# Side-chain swaps in a minibinder against a peptidyl-prolyl isomerase

The binder covers a mixed surface on a Bacteroidota peptidyl-prolyl cis-trans isomerase: a patch of aliphatic and aromatic side chains, a neighbouring strand, and loops bearing lysines and serines.

Target sequence: MKKYIIALLILVSGLSACKKSATFDPAKQAIEDDATIQAYLKANPSITATKDASGLYYQIITPGTGNNPTGSSTVTVNYTGKLLDGTTFDTTTGKKSLTISLKSVIQGWTIGVPLIKTGGRILLIIPSGLAYGNSSAGSIPANTVLTFTIDLISFS

The 71-residue minibinder meets this surface mainly through its second helix, where every swap lies unless noted.

Starting binder sequence: DSEIERLYYKYRRLYLKWRRKLNDARRRGADPGLQEEYKMERYEYRHAYYLVLGRYRHYQRQRARRQQRNQ

Co-folded model of the target and the binder:
């Protein structure tokens, strides 16, 4: 009974908010995403994430060695991307590593990957505005906080 | 930026190419090793496509805002 009331309120809010405010409000979404990440961290106390000024959260698991890449570097990485409920939406495990330019990918990567060095591993917890924003991407709904665990293999 | 748009369409084209090649190979019952090769190529470009898609959407929204201000 309470579950149906909560689900109905969510559905009604989604349906009633059916473009009443036709303009997406990125600032309000960023506040909501930050609250979501804070609740996630409270529920997962083993994660010792730091908040960047951009709103990105990160934990350096292994710093790596050598120099840091920049936000313009081409990097080779392995990664696993998950929703906050633990669902994996993408991974390089059992597949090829990815080589890609950081200047041309989601902003959470552009900010976060340069925080580690070659051989490093980082957890990124990315508010939707630094990921896919107000639009779905494959199986990822609009306005969704993502996590990525990224291994930096090399960069140039 | 035109570089972001170029990469978006490049990775979109490559992802769709390898998806088509895999689907065709499956339909004709091609060798399983060939199907696996095509599947791995599809995954590589699918990864790149979605990561660039997020940046491309941000870029497109910024362009739309500039056009509205210039009207």
């Amino acid at each position: 009974m309470k579950k149906y009331i909560i689900a109905l309120l969510i559905l009604v809010s989604g349906l009633s908010a059916c473009k009443k405010s036709a303009t997406f409000d990125p600032a309000k979404q960023a506040i909501e995403d930050d609250a979501t990440i804070q609740a996630y961290l409270k529920a997962n106390p083993s994660i010792t994430a730091t908040k960047d000024a951009s709103g990105l959260y990160y934990q350096i698991i292994t710093p790596g060695t050598g120099n840091n890449p920049t936000g313009s570097s081409t990097v080779t990485v392995n990664y696993t991307g998950k929703l906050l409920d633990g669902t994996t939406f993408d991974t390089t495990t059992g597949k090829k590593s990815l080589t890609i330019s950081l200047k041309s990918v989601i902003q959470g990567w552009t900010i976060g990957v340069p925080l580690i060095k070659t051989g490093g591993r980082i957890l990124l917890i990315i508010p939707s505005g630094l990921a896919y924003g107000n639009s779905s991407a494959g199986s990822i709904p609009a306005n969704t906080v993502l996590t990525f665990t990224i291994d930096l293999i090399s960069f140039s | 930026d035109s570089e972001i748009e170029r990469l978006y369409y490049k990775y979109r084209r490559l992802y769709l190419k390898w998806r088509r090649k895999l689907n065709d190979a499956r339909r004709r019952g091609a060798d399983p090793g060939l199907q696996e090769e095509y599947k791995m190529e599809r995954y590589e470009y699918r990864h790149a496509y979605y990561l660039v898609l997020g940046r491309y959407r941000h870029y497109q929204r910024q362009r739309a805002r500039r056009q509205q201000r210039n009207q």

All structures and binding outcomes here are computer predictions, not measurements. Each mutant is built on, and compared with, the best design so far, called the baseline. Swaps are always in the binder, and target residues are labelled as such.

## R46->V, A48->M and L51->F

Q: R46 forms a salt bridge with target D90, and A48 grazes target L98 and I100. L51 nestles against target V105, I106 and W109, sharing a backbone hydrogen bond with I106. Do R46->V, A48->M and L51->F favour or disfavour binding?

A: They strongly disfavour predicted binding, and the baseline stays. No reliable bound structure emerges. Larger side chains may crowd the hydrophobic patch, but no single swap can be blamed.

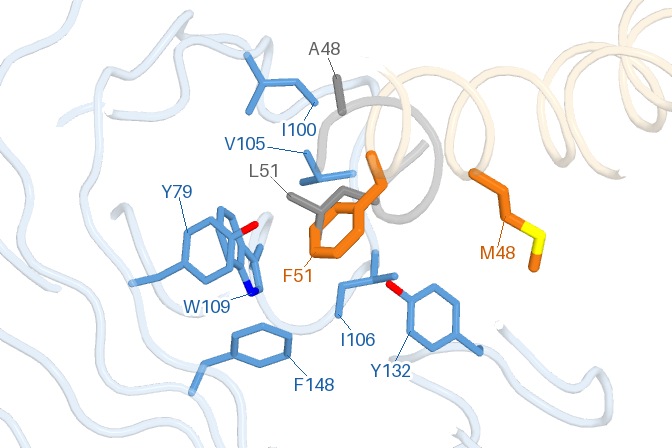
L51->F and A48->M near target I100, V105, I106 and W109, with old side chains gray, new ones orange and target residues blue. Throughout, dashed lines are the polar contacts of just the one model drawn; the discussion ignores those that don't recur across predictions.

## M40->Y and L51->F

Q: M40 rests against target K95, while L51 occupies the hydrophobic patch. Would M40->Y with L51->F strengthen the binder's grip?

A: No, the modelled grip is much weaker and the binder's placement uncertain. Both mutants so far contain F51, which suggests, without proving, that a rigid ring fits the patch poorly.

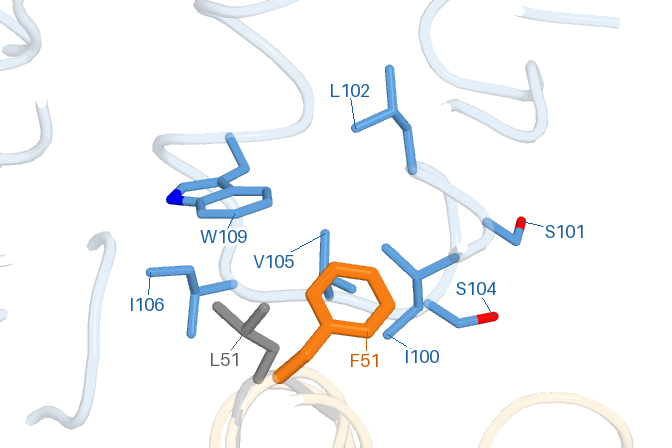
L51->F, overlaid on the earlier design's pose, near target V105, I106 and W109.

## R46->K

Q: R46->K keeps the positive charge on the residue that pairs with target D90. Is this mutant a stronger or weaker binder than the baseline?

A: Stronger, by prediction, so K46 is carried forward. The lysine makes no lasting target contact, and binder E41 loses its salt bridge to target K96, while binder H58 now leans on target Q107. The helix may settle differently, though these contacts do not clearly explain the gain.

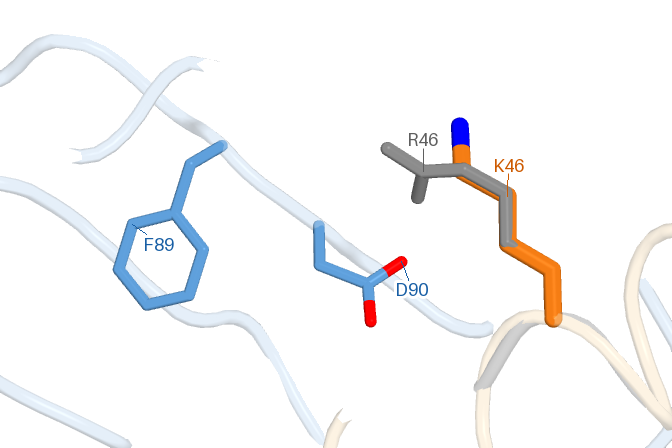
R46->K beside target F89 and D90.

## E44->Y and R65->Y

Q: E44 forms a salt bridge with target K96, and R65 only brushes target P26. Are E44->Y and R65->Y together an improvement or a regression?

A: A large improvement in predicted binding, and both join the baseline. Y44 lies against target K96 and L98 and hydrogen-bonds to the backbone of target T99. Binder E41 regains its salt bridge, and binder H47 gains packing against target Y79. Since Y65 has no stable contact, the likelier contributor is Y44, whose ring can cover nonpolar atoms while its hydroxyl reaches the strand.

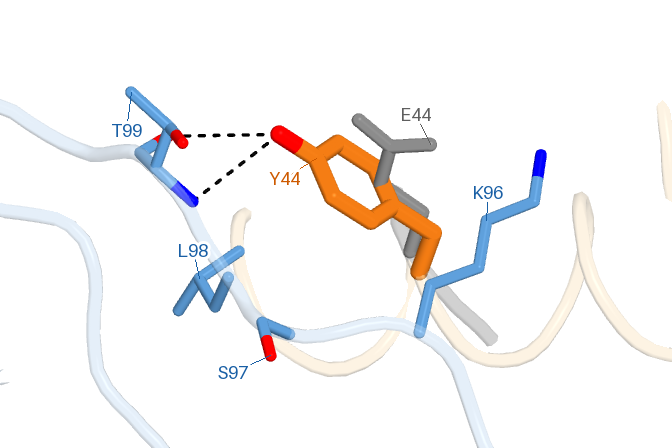
E44->Y with target K96, S97, L98 and T99.

## I4->Q

Q: I4, on the first helix, scarcely reaches target S104. Is I4->Q an improvement over the baseline?

A: No, predicted binding is on par, and I4 stays. Q4 touches target S104 and hydrogen-bonds to its backbone, but that bond may merely replace one with water.

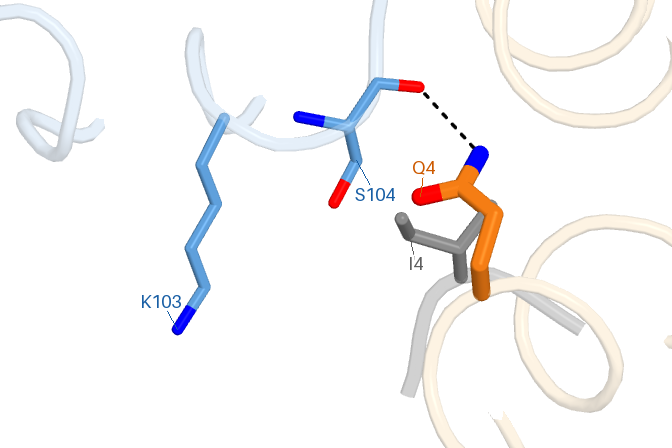
I4->Q near target K103 and S104.

## L51->M

Q: L51 now sits against target Y79, V105, I106 and W109. Does L51->M favour or disfavour binding?

A: It disfavours binding in the model. M51 keeps the backbone bond and reaches target F148, but loses packing against target Y79 and I106. Binder H47 also stops packing against that tyrosine. Branched leucine probably fills this space better than flexible methionine.

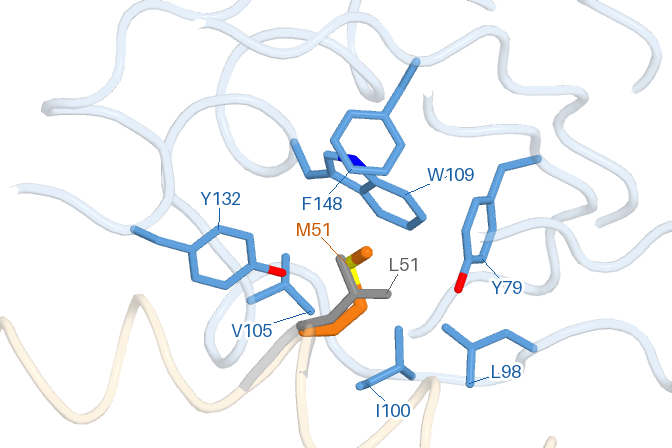
L51->M among target Y79, V105, W109 and F148.

## Y43->D, H47->A and Y65->R

Q: Y43 leans on target K95, and Y65 has no regular partner. H47 hydrogen-bonds to target Y79, D90 and the T91 backbone, and presses against target Y79 and L98. Would Y43->D, H47->A and Y65->R tighten the grip?

A: No, computed binding stays roughly where it was, and none is kept. A47 makes only glancing contact and binder L51 loses target Y79, while D43 adds a salt bridge to target K95. That charge pair may offset the losses, or histidine may matter less than its contacts suggest.

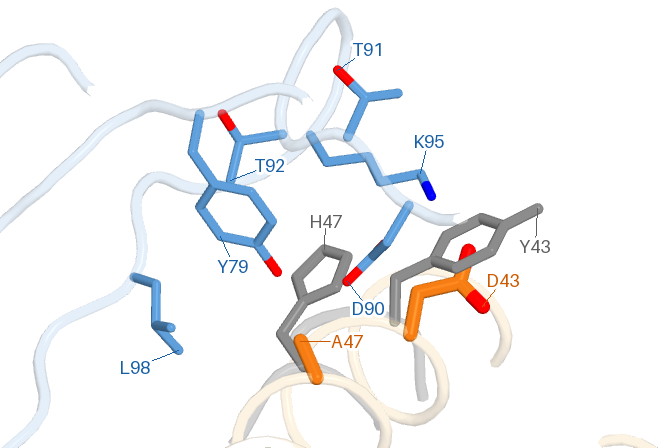
H47->A and Y43->D with target Y79, D90, T91 and K95.

## M40->I, E41->Q and Y43->F

Q: M40 and Y43 both touch target K95, and E41 pairs with target K96. Do M40->I, E41->Q and Y43->F make a stronger or weaker binder?

A: A far weaker one is predicted, with no dependable placement. Losing a negative charge beside the target's lysines could hurt, as could putting a beta-branched residue in the helix, but the effects cannot be separated.

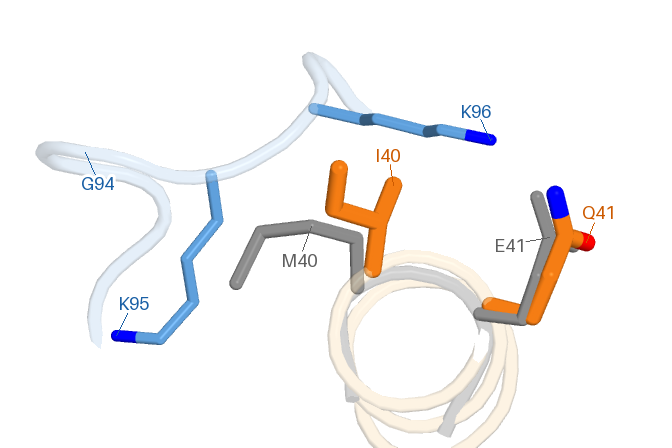
M40->I and E41->Q, overlaid on the earlier design's pose, by target G94, K95 and K96.

## M40->E and L51->M

Q: M40 contacts target K95, and L51 fills the hydrophobic patch. Is M40->E with L51->M an improvement or a regression?

A: A regression in modelled binding. E40 finds no steady partner despite the nearby lysines. M51 adds target I100 and F148 but loses target Y79, and binder H47 loses packing against target Y79 and L98. New contacts from binder L7 to target S104 and binder Y43 to the target T91 backbone apparently do not compensate.

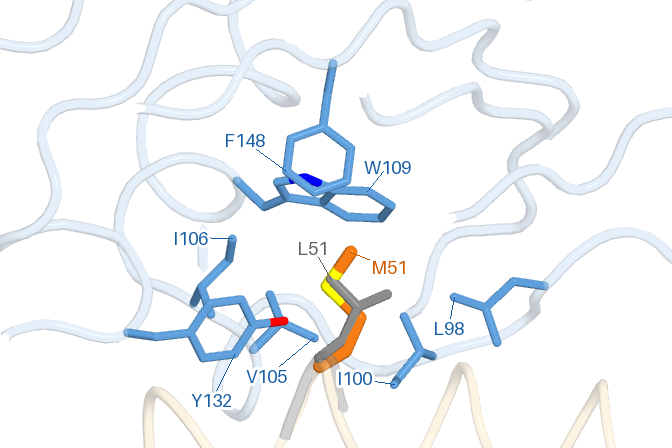
L51->M among target I100, V105, I106, W109 and F148.

## I4->Y, H47->E and R55->L

Q: I4 skims target S104, and H47 bonds to target Y79 and D90. R55 lies along target S104 and V105, hydrogen-bonding to target T110 and the backbone of target K103 and V105. Do I4->Y, H47->E and R55->L improve on the baseline?

A: No, the prediction is a long step backward, without a trustworthy complex. Leucine cannot supply arginine's hydrogen bonds, and glutamate may repel target D90, so either could contribute.

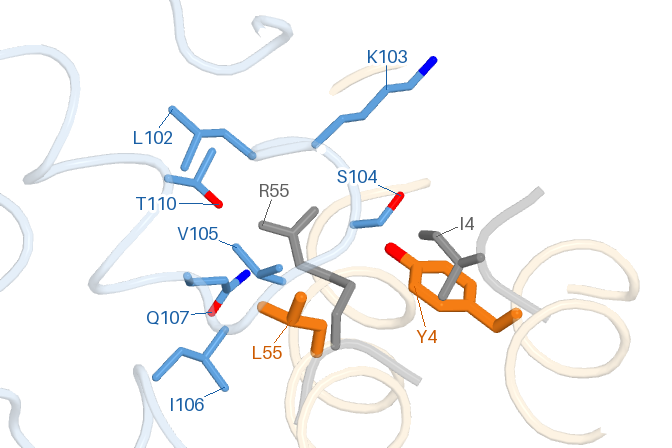
R55->L and I4->Y, overlaid on the earlier design's pose, near target K103, S104, V105 and T110.

## H47->Y and L51->N

Q: H47 and L51 both touch target Y79, with L51 also meeting target V105, I106 and W109. Do H47->Y and L51->N favour or disfavour binding?

A: They heavily disfavour computed binding, leaving the docking unresolved. Burying polar asparagine among hydrophobic residues is probably costly, and tyrosine may be too large for histidine's place.

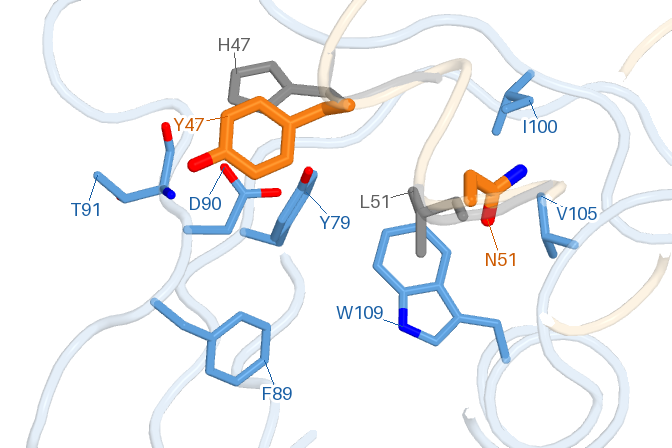
L51->N and H47->Y, overlaid on the earlier design's pose, near target Y79, D90, V105 and W109.

## R42->Y, V52->S and Q60->L

Q: V52 rests on target S104, while R42 and Q60 have no persistent target contact. Would R42->Y, V52->S and Q60->L strengthen the grip?

A: Yes, predicted binding strengthens, and all three enter the baseline. S52 only grazes target S104, and Y42 and L60 remain unengaged. Elsewhere, binder Y11, M40 and Y44 gain contacts with target I100, K96 and S97, respectively. A smaller residue at 52 might let the helices settle closer, though no swap is tested alone.

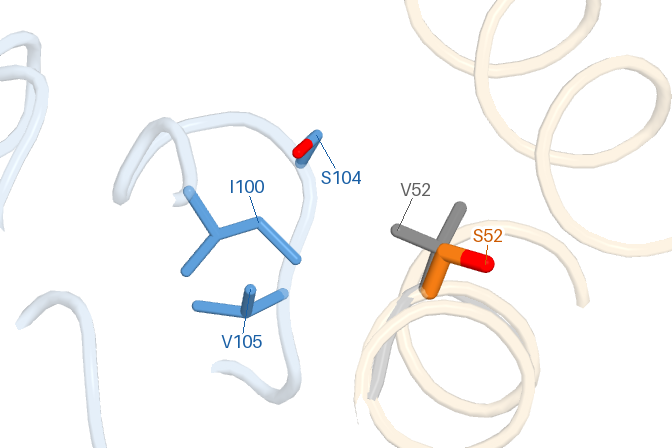
V52->S near target I100, S104 and V105.

## Y11->T, E41->N and R57->H

Q: Y11, on the first helix, covers target I100, and E41 pairs with target K96. R57 hydrogen-bonds to the backbone of target Y132, S135 and S136. Do Y11->T, E41->N and R57->H give a stronger or weaker binder?

A: Much weaker, according to the model, which cannot place it reliably. Each new side chain is shorter and may fail to reach the old partners.

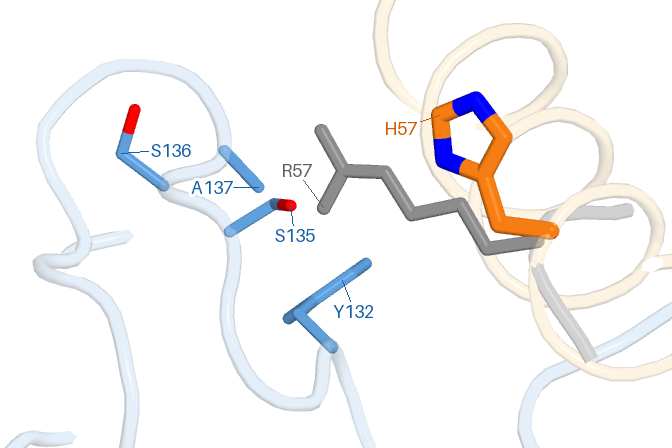
R57->H, overlaid on the earlier design's pose, beside target Y132, S135, S136 and A137.

## S52->Y and L53->F

Q: S52 and L53 lightly touch target S104 and A137, respectively. Are S52->Y and L53->F an improvement or a regression?

A: A severe predicted regression, with no convincing bound arrangement. Light contact need not mean spare room, and the rings may hold the helix away from the target's loops.

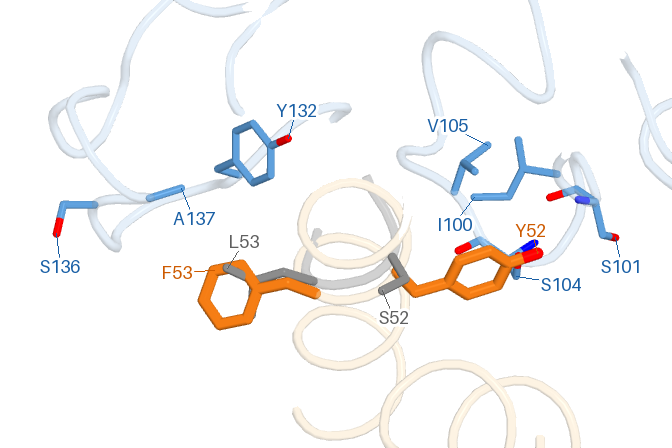
L53->F and S52->Y, overlaid on the earlier design's pose, near target S104, V105, Y132 and A137.

## Y11->L

Q: Y11 lies against target I100. Is Y11->L an improvement over the baseline?

A: No, it is a step backward in predicted binding. L11 hardly reaches target I100, although binder H47 gains contacts with target D90 and T91. Tyrosine's reach and broad face seem to matter more here than hydrophobicity alone.

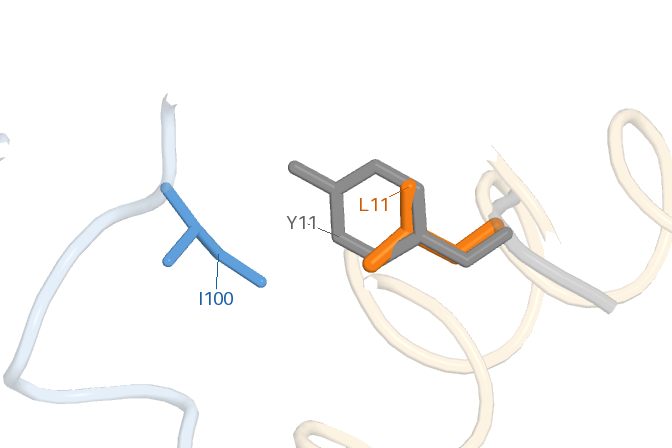
Y11->L beside target I100.

## Y50->H and R57->N

Q: Y50 covers target A137 and G138 and makes a backbone hydrogen bond to target Y132, while R57 bonds to the same loop's backbone. Do Y50->H and R57->N favour or disfavour binding?

A: They disfavour modelled binding. H50 retains the backbone bond but loses the packing, and N57 merely brushes target S135. Binder H47 gains a bond to the target T91 backbone, but the looser hold on the loop probably outweighs it.

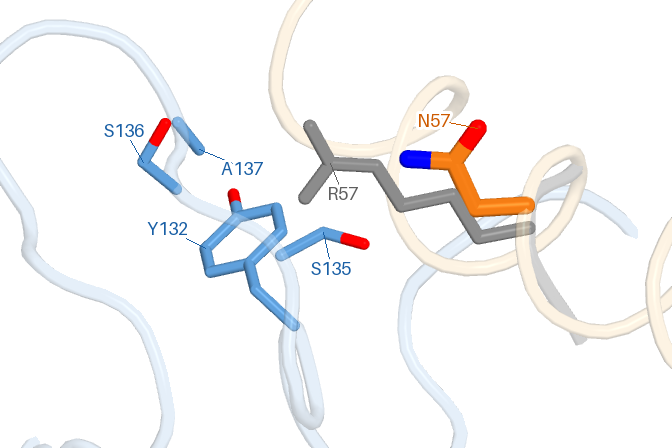
R57->N with target Y132, S135, S136 and A137.

## Y44->W and R55->V

Q: Y44 spans target K96, S97 and L98 and bonds to the target T99 backbone, while R55 bonds to target K103, V105 and T110. Would Y44->W and R55->V strengthen the grip?

A: No, the expected grip is far weaker, and the bound structure is unclear. Tryptophan is bulkier and lacks tyrosine's hydroxyl, while valine's side chain cannot hydrogen-bond. Either change could be responsible.

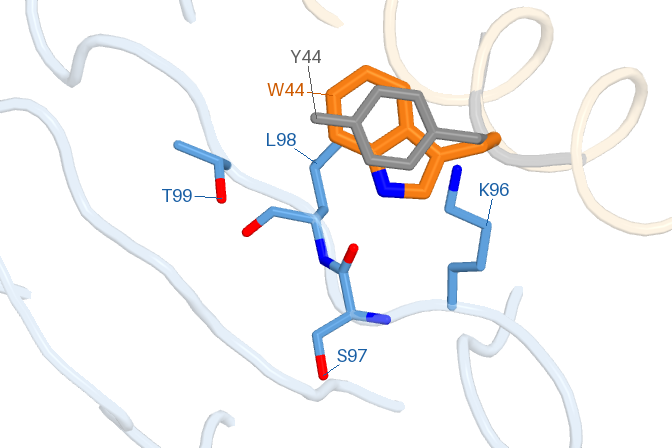
Y44->W, overlaid on the earlier design's pose, against target K96, S97, L98 and T99.

## What this target wants from a binder

The best design carries R42->Y, E44->Y, R46->K, V52->S, Q60->L and R65->Y. It is predicted to bind far better than the start, with a confidently modelled interface.

Final binder sequence: DSEIERLYYKYRRLYLKWRRKLNDARRRGADPGLQEEYKMEYYYYKHAYYLSLGRYRHYLRQRAYRQQRNQ

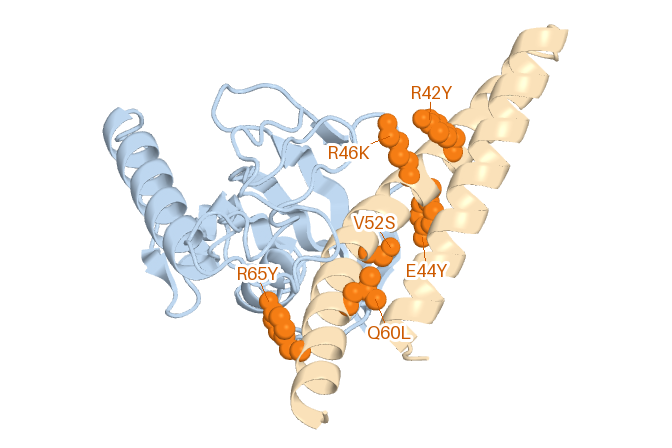
The final complex, with the target pale blue, the binder pale orange and side chains that differ from the start as orange spheres.

The predictions favour leucine at binder position 51 for the hydrophobic patch, tyrosine at 11 to reach target I100, and lysine over arginine at 46. Single swaps support each of these.

Combined swaps point to tyrosine at 44 along the target strand, tyrosine at 50 over target A137 and G138, and long hydrogen-bond donors, the arginines at 55 and 57, against loop backbones. Binder M40, E41 and Y43 meet target K95 and K96 with packing and a complementary charge. Binder E3, L7 and H58, never varied, contact target K103, S104 and Q107, respectively. Binder H47 is well connected, yet alanine there is tolerated alongside D43 and R65.

The predictions argue against methionine at 51 and leucine at 11. Less certainly, because the swaps come in groups, they also discourage phenylalanine or asparagine at 51, rings at 52 and 53 together, removing the charge at 41, and shortening the side chains at 55 or 57.